# Designing an antibody against a DUF7149 protein

The target is a DUF7149 domain-containing protein from Staphylococcus pseudintermedius: MMSKEKLNTKAFQEIIAYYLNERLIYKNLEIKKVIITNGLSWFIIEAKEIEKYFFKNKNLIDLVTKFYNNQLSSNKTDFLYSEVIAPEIDKSIEKGITIAHFDLRHALKQGDKIEIKKII

The starting antibody Fv, numbered sequentially along each chain, is: VH: QVQLVQSGAEVKKPGASVKVSCKASGYSLNSPSLSWVRQAPGQGIEWMGWIYPMVDYANYAQKVQGRVTMTTDRSTSTAYMDLRSLRSDDTAVYYCARREGYNSDTSYYAYGFDVWGQGTTVTVSS VL: DVVMTQSPLSLPVTLGQPASISCRSSQSLSYSSGYTYLNWFQQRPGQSPRRLIYKLSNRDSGVPDRFSGSGSGTDFTLKISRVEAEDVGFYYCMQTLDDPYTFGGGTKVEIK

The predicted pose of the binder on its target:
């Protein structure tokens, strides 16, 4: 499960793959942010951060486009997530992609006030 | 026990083609990616391209674009680099090299080539 | 493509003395997170390349501690604290920031 200590999870890989599919195949420019949550812990990434850190890599974009157009010899999503997207997520984190995080359990421990804190 | 074992030396005339093999053992060729590089006599290392064997997706250096094809045969765990229309300046030692795979348990990505083939000398002369 | 420039091209050294090889990149390989996308390779005479250093300063398995990597931004150094006869050969830096990975032109280390 995604946490402050382990960001590069299958959930993160899947939501990036979803964003890329929408952007590249369906030409959808209306997604403004993506959200990963279990109801209490929330991770939020602005679309412009995804554009900044993923769209410079032309080989990534070409490969993902061909994957979703069924132009590769395999359609295994485990390959896409683990060998293609996961390394790019690590590079984006190392380069300083902004990921907003809040945790309602932490906010409730601070009494009557809910505080939202950016952790990355 | 991970090894990349390449085919033997080749002597070719200009205009011919050469196909170098790279057999993987001790791991599955499905993942990760495999690169091909070459080293002319007394020269540095020149990247030629790479392939993702799992999906047969290859990318080639601009200098050799149109003359090179990289393929894999997963049933024999063997990768191939086919260089066509050979010229005397294609004389080199050709290497295959593996990129280390992503480790999801540690979120570690060890960038670079961790395993190299022994090299294949290709000589192009009239 | 990221251009990697090494110096010197040839480095004659005396056994037991230190050696230093410089590498410069056409763009920064270092980020504020502390990650640096630079590798060093050794190629002994008649052999294929062998990775010595990854991520700037991490020695690969089996690499002697006389080898160390350092630097930041666009300027990097491989040091051999005390050169041994087995250290003869070529040394290459390589960037892993952007595809394609690119190599420096190499430095030949030889004993005087």

All structures and binding changes here are computed predictions, not measurements.

## Heavy-chain CDR2 and other contact loops

Problem: Is a candidate with asparagine in place of both heavy-chain Val55 and heavy-chain Asp105 predicted to bind more strongly?

Solution: No, it appears to bind far more weakly. Val55 rests against target Leu72 and Phe79, while Asp105 only grazes target Lys6. A polar amide may suit that hydrophobic patch poorly, but the candidate cannot be placed reliably on the target, and neither substitution can be blamed alone.

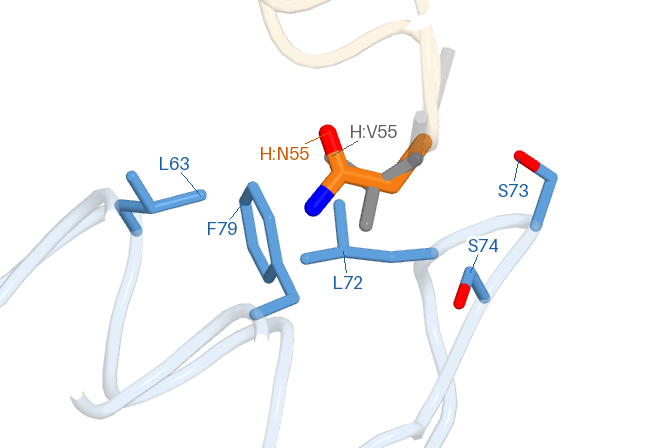
Asparagine (orange) in place of heavy-chain Val55 (gray), with target residues including Leu72, Ser73 and Phe79 (blue). Each close-up shows one of several predicted models, with close polar atoms joined by dashes; some don't hold up in repeat predictions, and the text doesn't count them.

Problem: Does isoleucine in place of heavy-chain Val55, with threonine in place of heavy-chain Ser104, strengthen binding?

Solution: No, predicted binding stays about the same. Isoleucine keeps valine's contacts and also reaches target Leu63, while threonine preserves the backbone hydrogen bond to target Lys6. Heavy-chain Asp56 loses its hold on target Ser73, perhaps offsetting the extra packing. Neither substitution is kept.

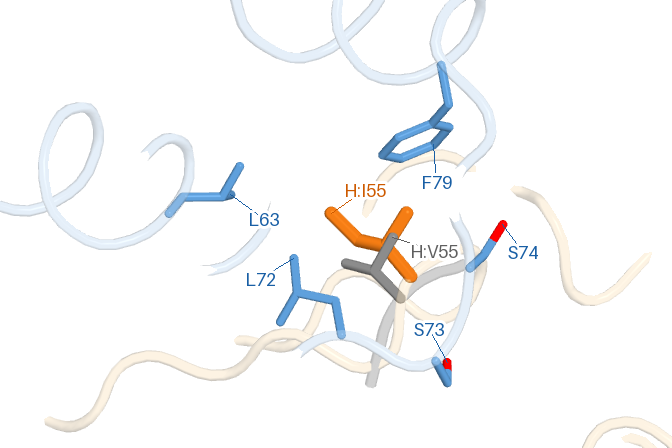
Isoleucine in place of heavy-chain Val55, near target Leu63, Leu72 and Phe79.

Problem: Can you say whether methionine in place of heavy-chain Tyr57, with lysine in place of light-chain Tyr37, raises binding?

Solution: It doesn't; it lowers predicted binding sharply. Tyr57 hydrogen-bonds to target Asp62 and lies against target Leu63, Lys66 and Leu72, while Tyr37 hydrogen-bonds to target Glu94. Removing both tyrosines may release two anchors at once, though the modelled pose is too uncertain to show what replaces them.

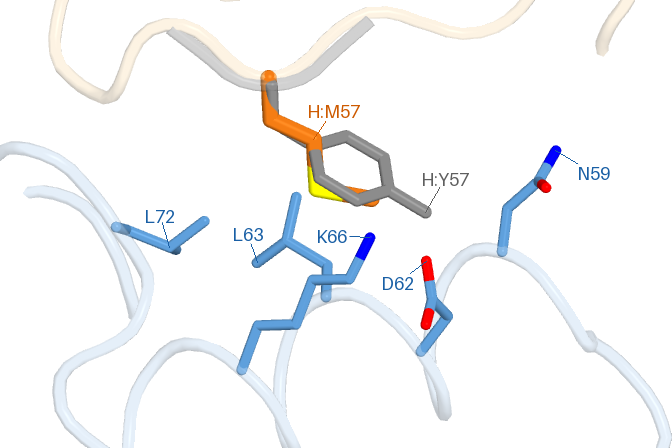
Methionine in place of heavy-chain Tyr57, with target Asp62, Leu63, Lys66 and Leu72.

Problem: Were the binder to carry alanine in place of heavy-chain Val55 and lysine in place of light-chain Tyr35, how would it fare?

Solution: Worse than the working design, by prediction. Alanine still meets target Leu72, Ser73 and Phe79, lysine still touches target Glu94, and heavy-chain Met54 and Asp56 gain backbone hydrogen bonds to target Ser73. These contacts do not explain the drop, although either replacement may bury less surface.

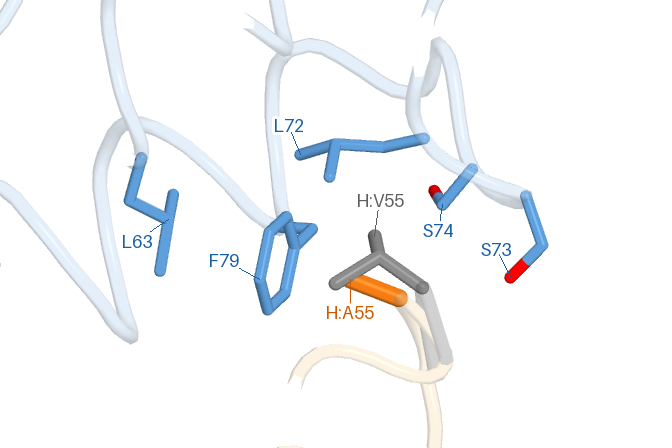
Alanine in place of heavy-chain Val55, near target Leu72, Ser73 and Phe79.

## Heavy-chain CDR3

Problem: Would arginine in place of heavy-chain Tyr111 be a gain or a loss for binding?

Solution: Neither one, as modelled. Tyrosine leans on target Lys91, whereas arginine only brushes target Pro87; elsewhere, heavy-chain Met54 picks up target Lys76. The ring's contact seems to contribute little, and the working design is unchanged.

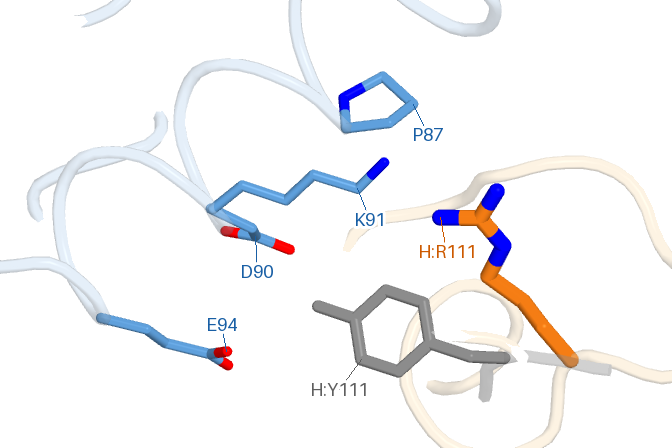
Arginine in place of heavy-chain Tyr111, with target Pro87, Asp90 and Lys91.

Problem: How would histidine in place of heavy-chain Arg99 change engagement with the target?

Solution: It weakens predicted engagement. Neither residue touches the target consistently, so direct contacts offer no explanation. Arginine might support the loop's shape or complement the charge of nearby target Glu83, and it stays.

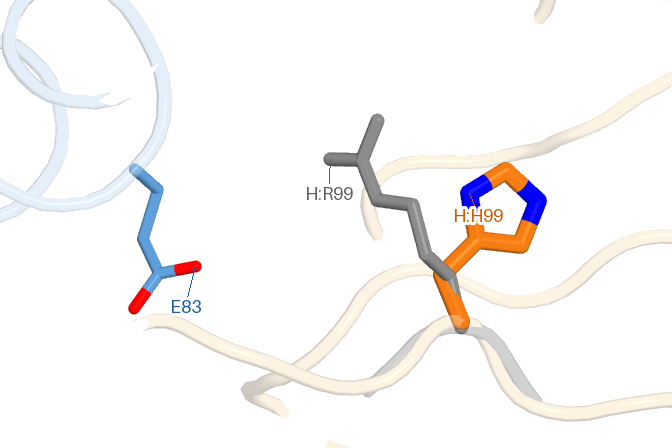
Histidine in place of heavy-chain Arg99, with target Glu83.

## Light-chain CDR1

Problem: Is a candidate with asparagine in place of light-chain Tyr35 predicted to bind more strongly?

Solution: No, it appears comparable. Both side chains sit against target Glu94, and asparagine adds a hydrogen bond to it. Such a bond competes with water, which may explain why it brings no clear benefit. The starting sequence remains the working design.

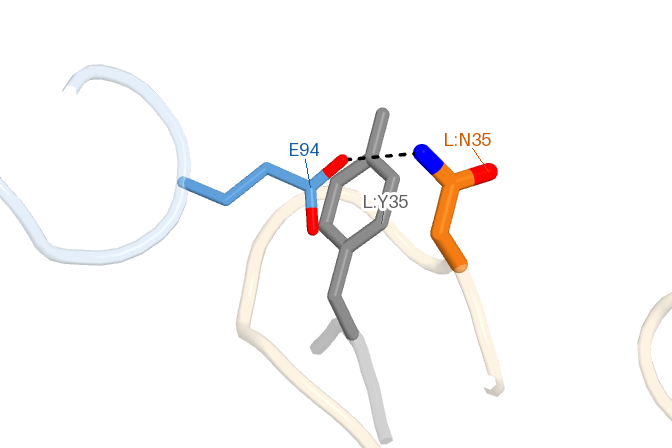
Asparagine in place of light-chain Tyr35, beside target Glu94.

Problem: Does glycine in place of light-chain Tyr31, with tyrosine in place of light-chain Ser32, strengthen binding?

Solution: Yes, it strengthens predicted binding, and both substitutions enter the working design. Beforehand, Tyr31 touches target Lys95 and Ser32 has no lasting contact. Now Gly31 hardly reaches the target, but Tyr32 lies across target Glu94, Lys95 and Gly96, where a helix ends. Its backbone hydrogen-bonds to Glu94, as does that of light-chain Ser33.

Moving the ring along by one position seems to seat the loop better, even though light-chain Asp99 comes near the similarly charged target Glu88. Glycine may supply room or flexibility, but the two contributions cannot be separated.

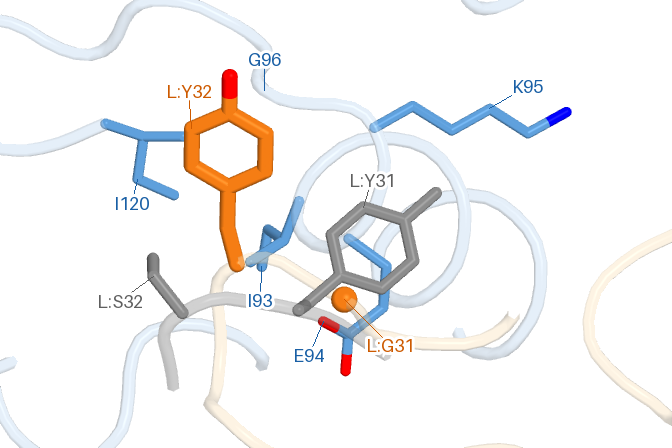
Glycine and tyrosine in place of light-chain Tyr31 and Ser32, near target Glu94, Lys95 and Gly96, with the earlier binder overlaid on the candidate's pose.

## Heavy-chain CDR2 and CDR3

Problem: Can you say whether tyrosine in place of heavy-chain Val55 raises binding?

Solution: It does in the prediction, and Tyr55 is carried forward. In the working design, valine touches target Leu72, Ser74 and Phe79. Tyrosine keeps these, extends to target Leu63, Phe67 and Leu80, and hydrogen-bonds to the backbone of target Lys76 and Leu80.

The ring appears to fill a hydrophobic pocket while its hydroxyl finds polar partners. That apparently outweighs losing one backbone hydrogen bond to target Ser73 and the contact between heavy-chain Tyr109 and target Pro87.

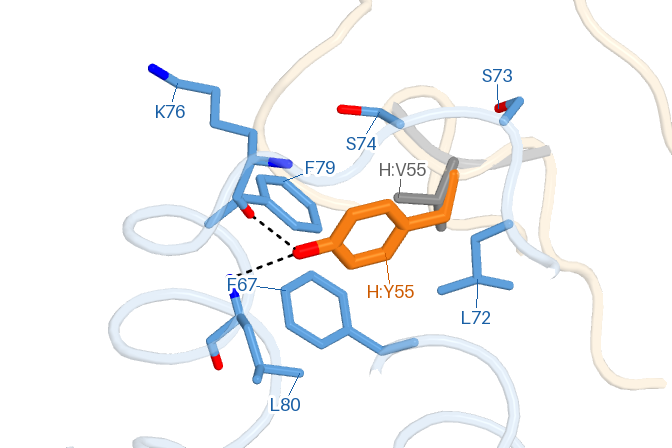
Tyrosine in place of heavy-chain Val55, among target Phe67, Leu72, Lys76, Phe79 and Leu80.

Problem: Were the binder to carry methionine in place of heavy-chain Tyr52 and aspartate in place of heavy-chain Tyr57, how would it fare?

Solution: It is expected to fare worse than the working design. Methionine retains target Phe79 and Val84 but loses target Leu63. Aspartate forms a salt bridge with target Lys66, yet trades tyrosine's hydrogen bond to target Asp62 for two negative charges close together. Repulsion, reduced packing or both could be responsible, and both tyrosines stay.

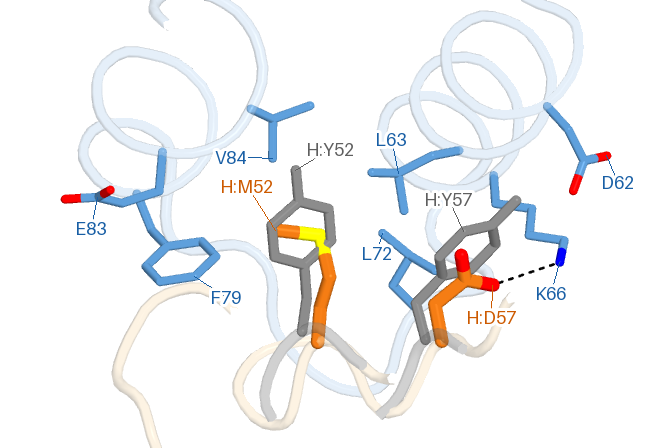
Methionine and aspartate in place of heavy-chain Tyr52 and Tyr57, with target Asp62, Leu63, Lys66, Phe79 and Val84.

Problem: Would aspartate in place of heavy-chain Tyr111 be a gain or a loss?

Solution: Neither one; predicted binding is level, and the substitution is set aside. Tyr111 now touches target Pro87 and hydrogen-bonds to target Asp90, while aspartate holds on to nothing. Heavy-chain Tyr109 shifts from target Ala86 to Pro87, and heavy-chain Tyr102 takes up Ala86, so neighbours may compensate. As with arginine, the ring looks dispensable.

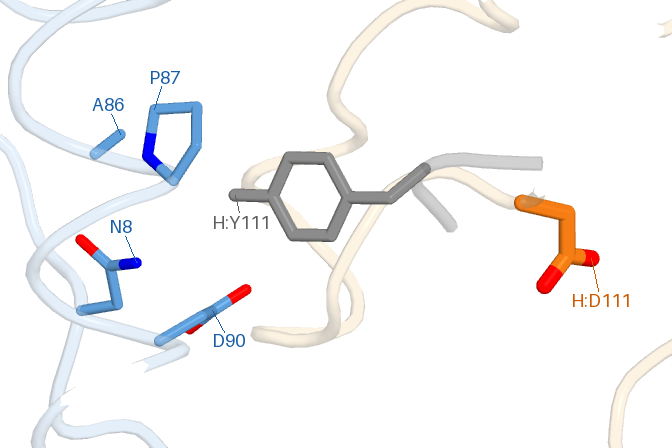
Aspartate in place of heavy-chain Tyr111, with target Ala86, Pro87 and Asp90.

Problem: How would glutamine in place of heavy-chain Tyr55 change engagement?

Solution: It greatly weakens predicted engagement. Glutamine still reaches target Leu72 and Phe79, but gives up packing with target Leu63, Phe67, Ser74 and Leu80, along with the hydroxyl's two hydrogen bonds. Nearby heavy-chain residues lose contacts too. This lone substitution suggests that a flexible amide cannot fill the pocket as the ring does, and Tyr55 remains.

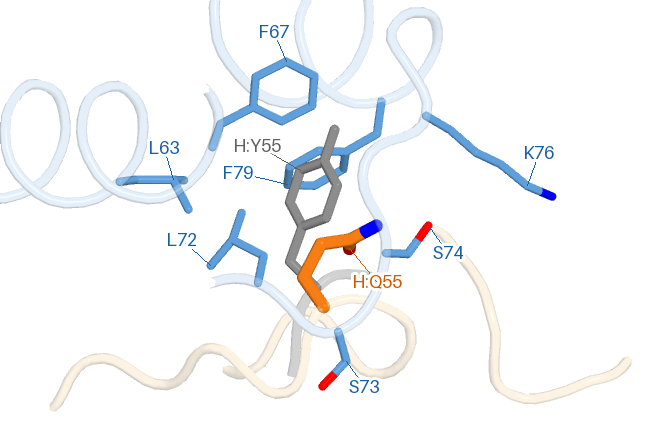
Glutamine in place of heavy-chain Tyr55, with target Leu63, Phe67, Leu72 and Phe79.

## Heavy-chain loops around target Glu83

Problem: Is a candidate with arginine in place of heavy-chain Pro32 predicted to bind more strongly?

Solution: Yes, it appears to, and Arg32 joins the working design. Its own contacts explain little: in this CDR1 position, proline skims target Glu83, and arginine only skims target Phe79 and Glu83. However, heavy-chain Tyr102 gains hydrogen bonds to target Gln13 and the backbone of target Asn8, plus packing against target Ser82. The benefit may come from this rearrangement or from attraction to Glu83.

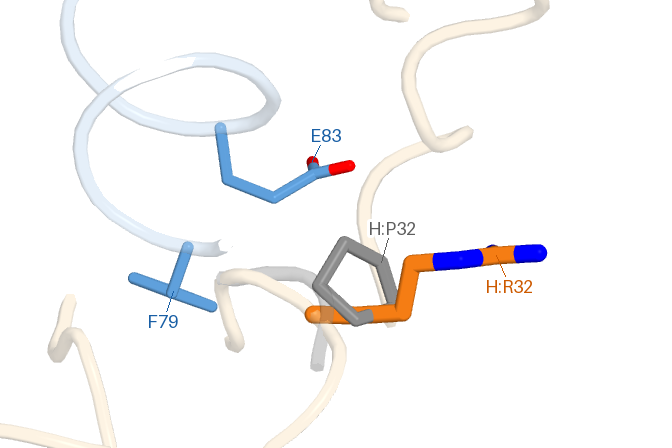
Arginine in place of heavy-chain Pro32, near target Phe79 and Glu83.

Problem: Does threonine in place of heavy-chain Tyr102 strengthen binding?

Solution: No, predicted binding gets far weaker, so tyrosine stays. Tyr102 links target Asn8 and Gln13 with target Ser82, Glu83 and Ala86, and threonine maintains none of those contacts. Heavy-chain Ser104, Ser107 and Tyr108 also lose contacts with target Lys6, Glu5 and Ile93, respectively. The long aromatic side chain probably steadies much of CDR3.

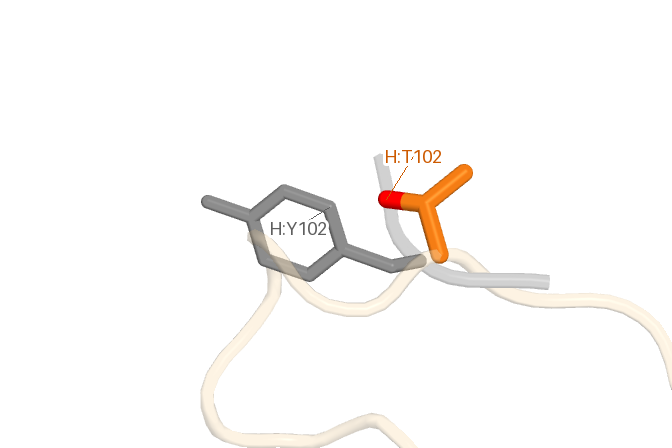
Threonine in place of heavy-chain Tyr102, with the earlier binder overlaid on the candidate's pose.

## The whole interface

The best design carries heavy-chain Arg32 and Tyr55 with light-chain Gly31 and Tyr32. It has a confidently modelled interface and is predicted to bind far better than the start.

Its sequence is: VH: QVQLVQSGAEVKKPGASVKVSCKASGYSLNSRSLSWVRQAPGQGIEWMGWIYPMYDYANYAQKVQGRVTMTTDRSTSTAYMDLRSLRSDDTAVYYCARREGYNSDTSYYAYGFDVWGQGTTVTVSS VL: DVVMTQSPLSLPVTLGQPASISCRSSQSLSGYSGYTYLNWFQQRPGQSPRRLIYKLSNRDSGVPDRFSGSGSGTDFTLKISRVEAEDVGFYYCMQTLDDPYTFGGGTKVEIK

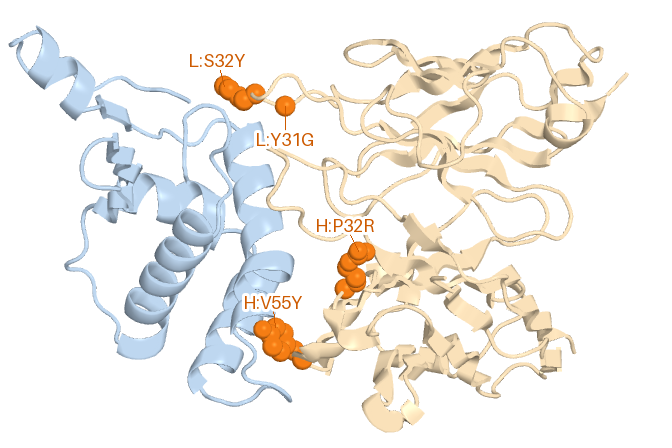
The final complex, with the target pale blue, the binder pale orange and side chains that differ from the start as orange spheres.

The predictions favor well-placed tyrosines at three sites. Heavy-chain Tyr55 fills the pocket around target Phe67, Leu72 and Phe79 while bonding to the target backbone. Heavy-chain Tyr102 joins the target's N-terminal region to the helix bearing Ser82. Light-chain Tyr32, tested only together with Gly31, covers target Glu94 through Gly96.

They also favor arginine at heavy-chain positions 32 and 99, both near target Glu83, whose backbone Arg99 hydrogen-bonds to in the final design. Heavy-chain Tyr52 and Tyr57 and light-chain Tyr37 look worth keeping, although that evidence comes from paired substitutions. Heavy-chain position 111 tolerates either charge, and light-chain position 35 accepts asparagine.

The predictions argue against glutamine at heavy-chain position 55 and a short side chain such as threonine at heavy-chain position 102. Less certainly, they disfavor asparagine or alanine in the hydrophobic pocket and a negative charge beside target Asp62.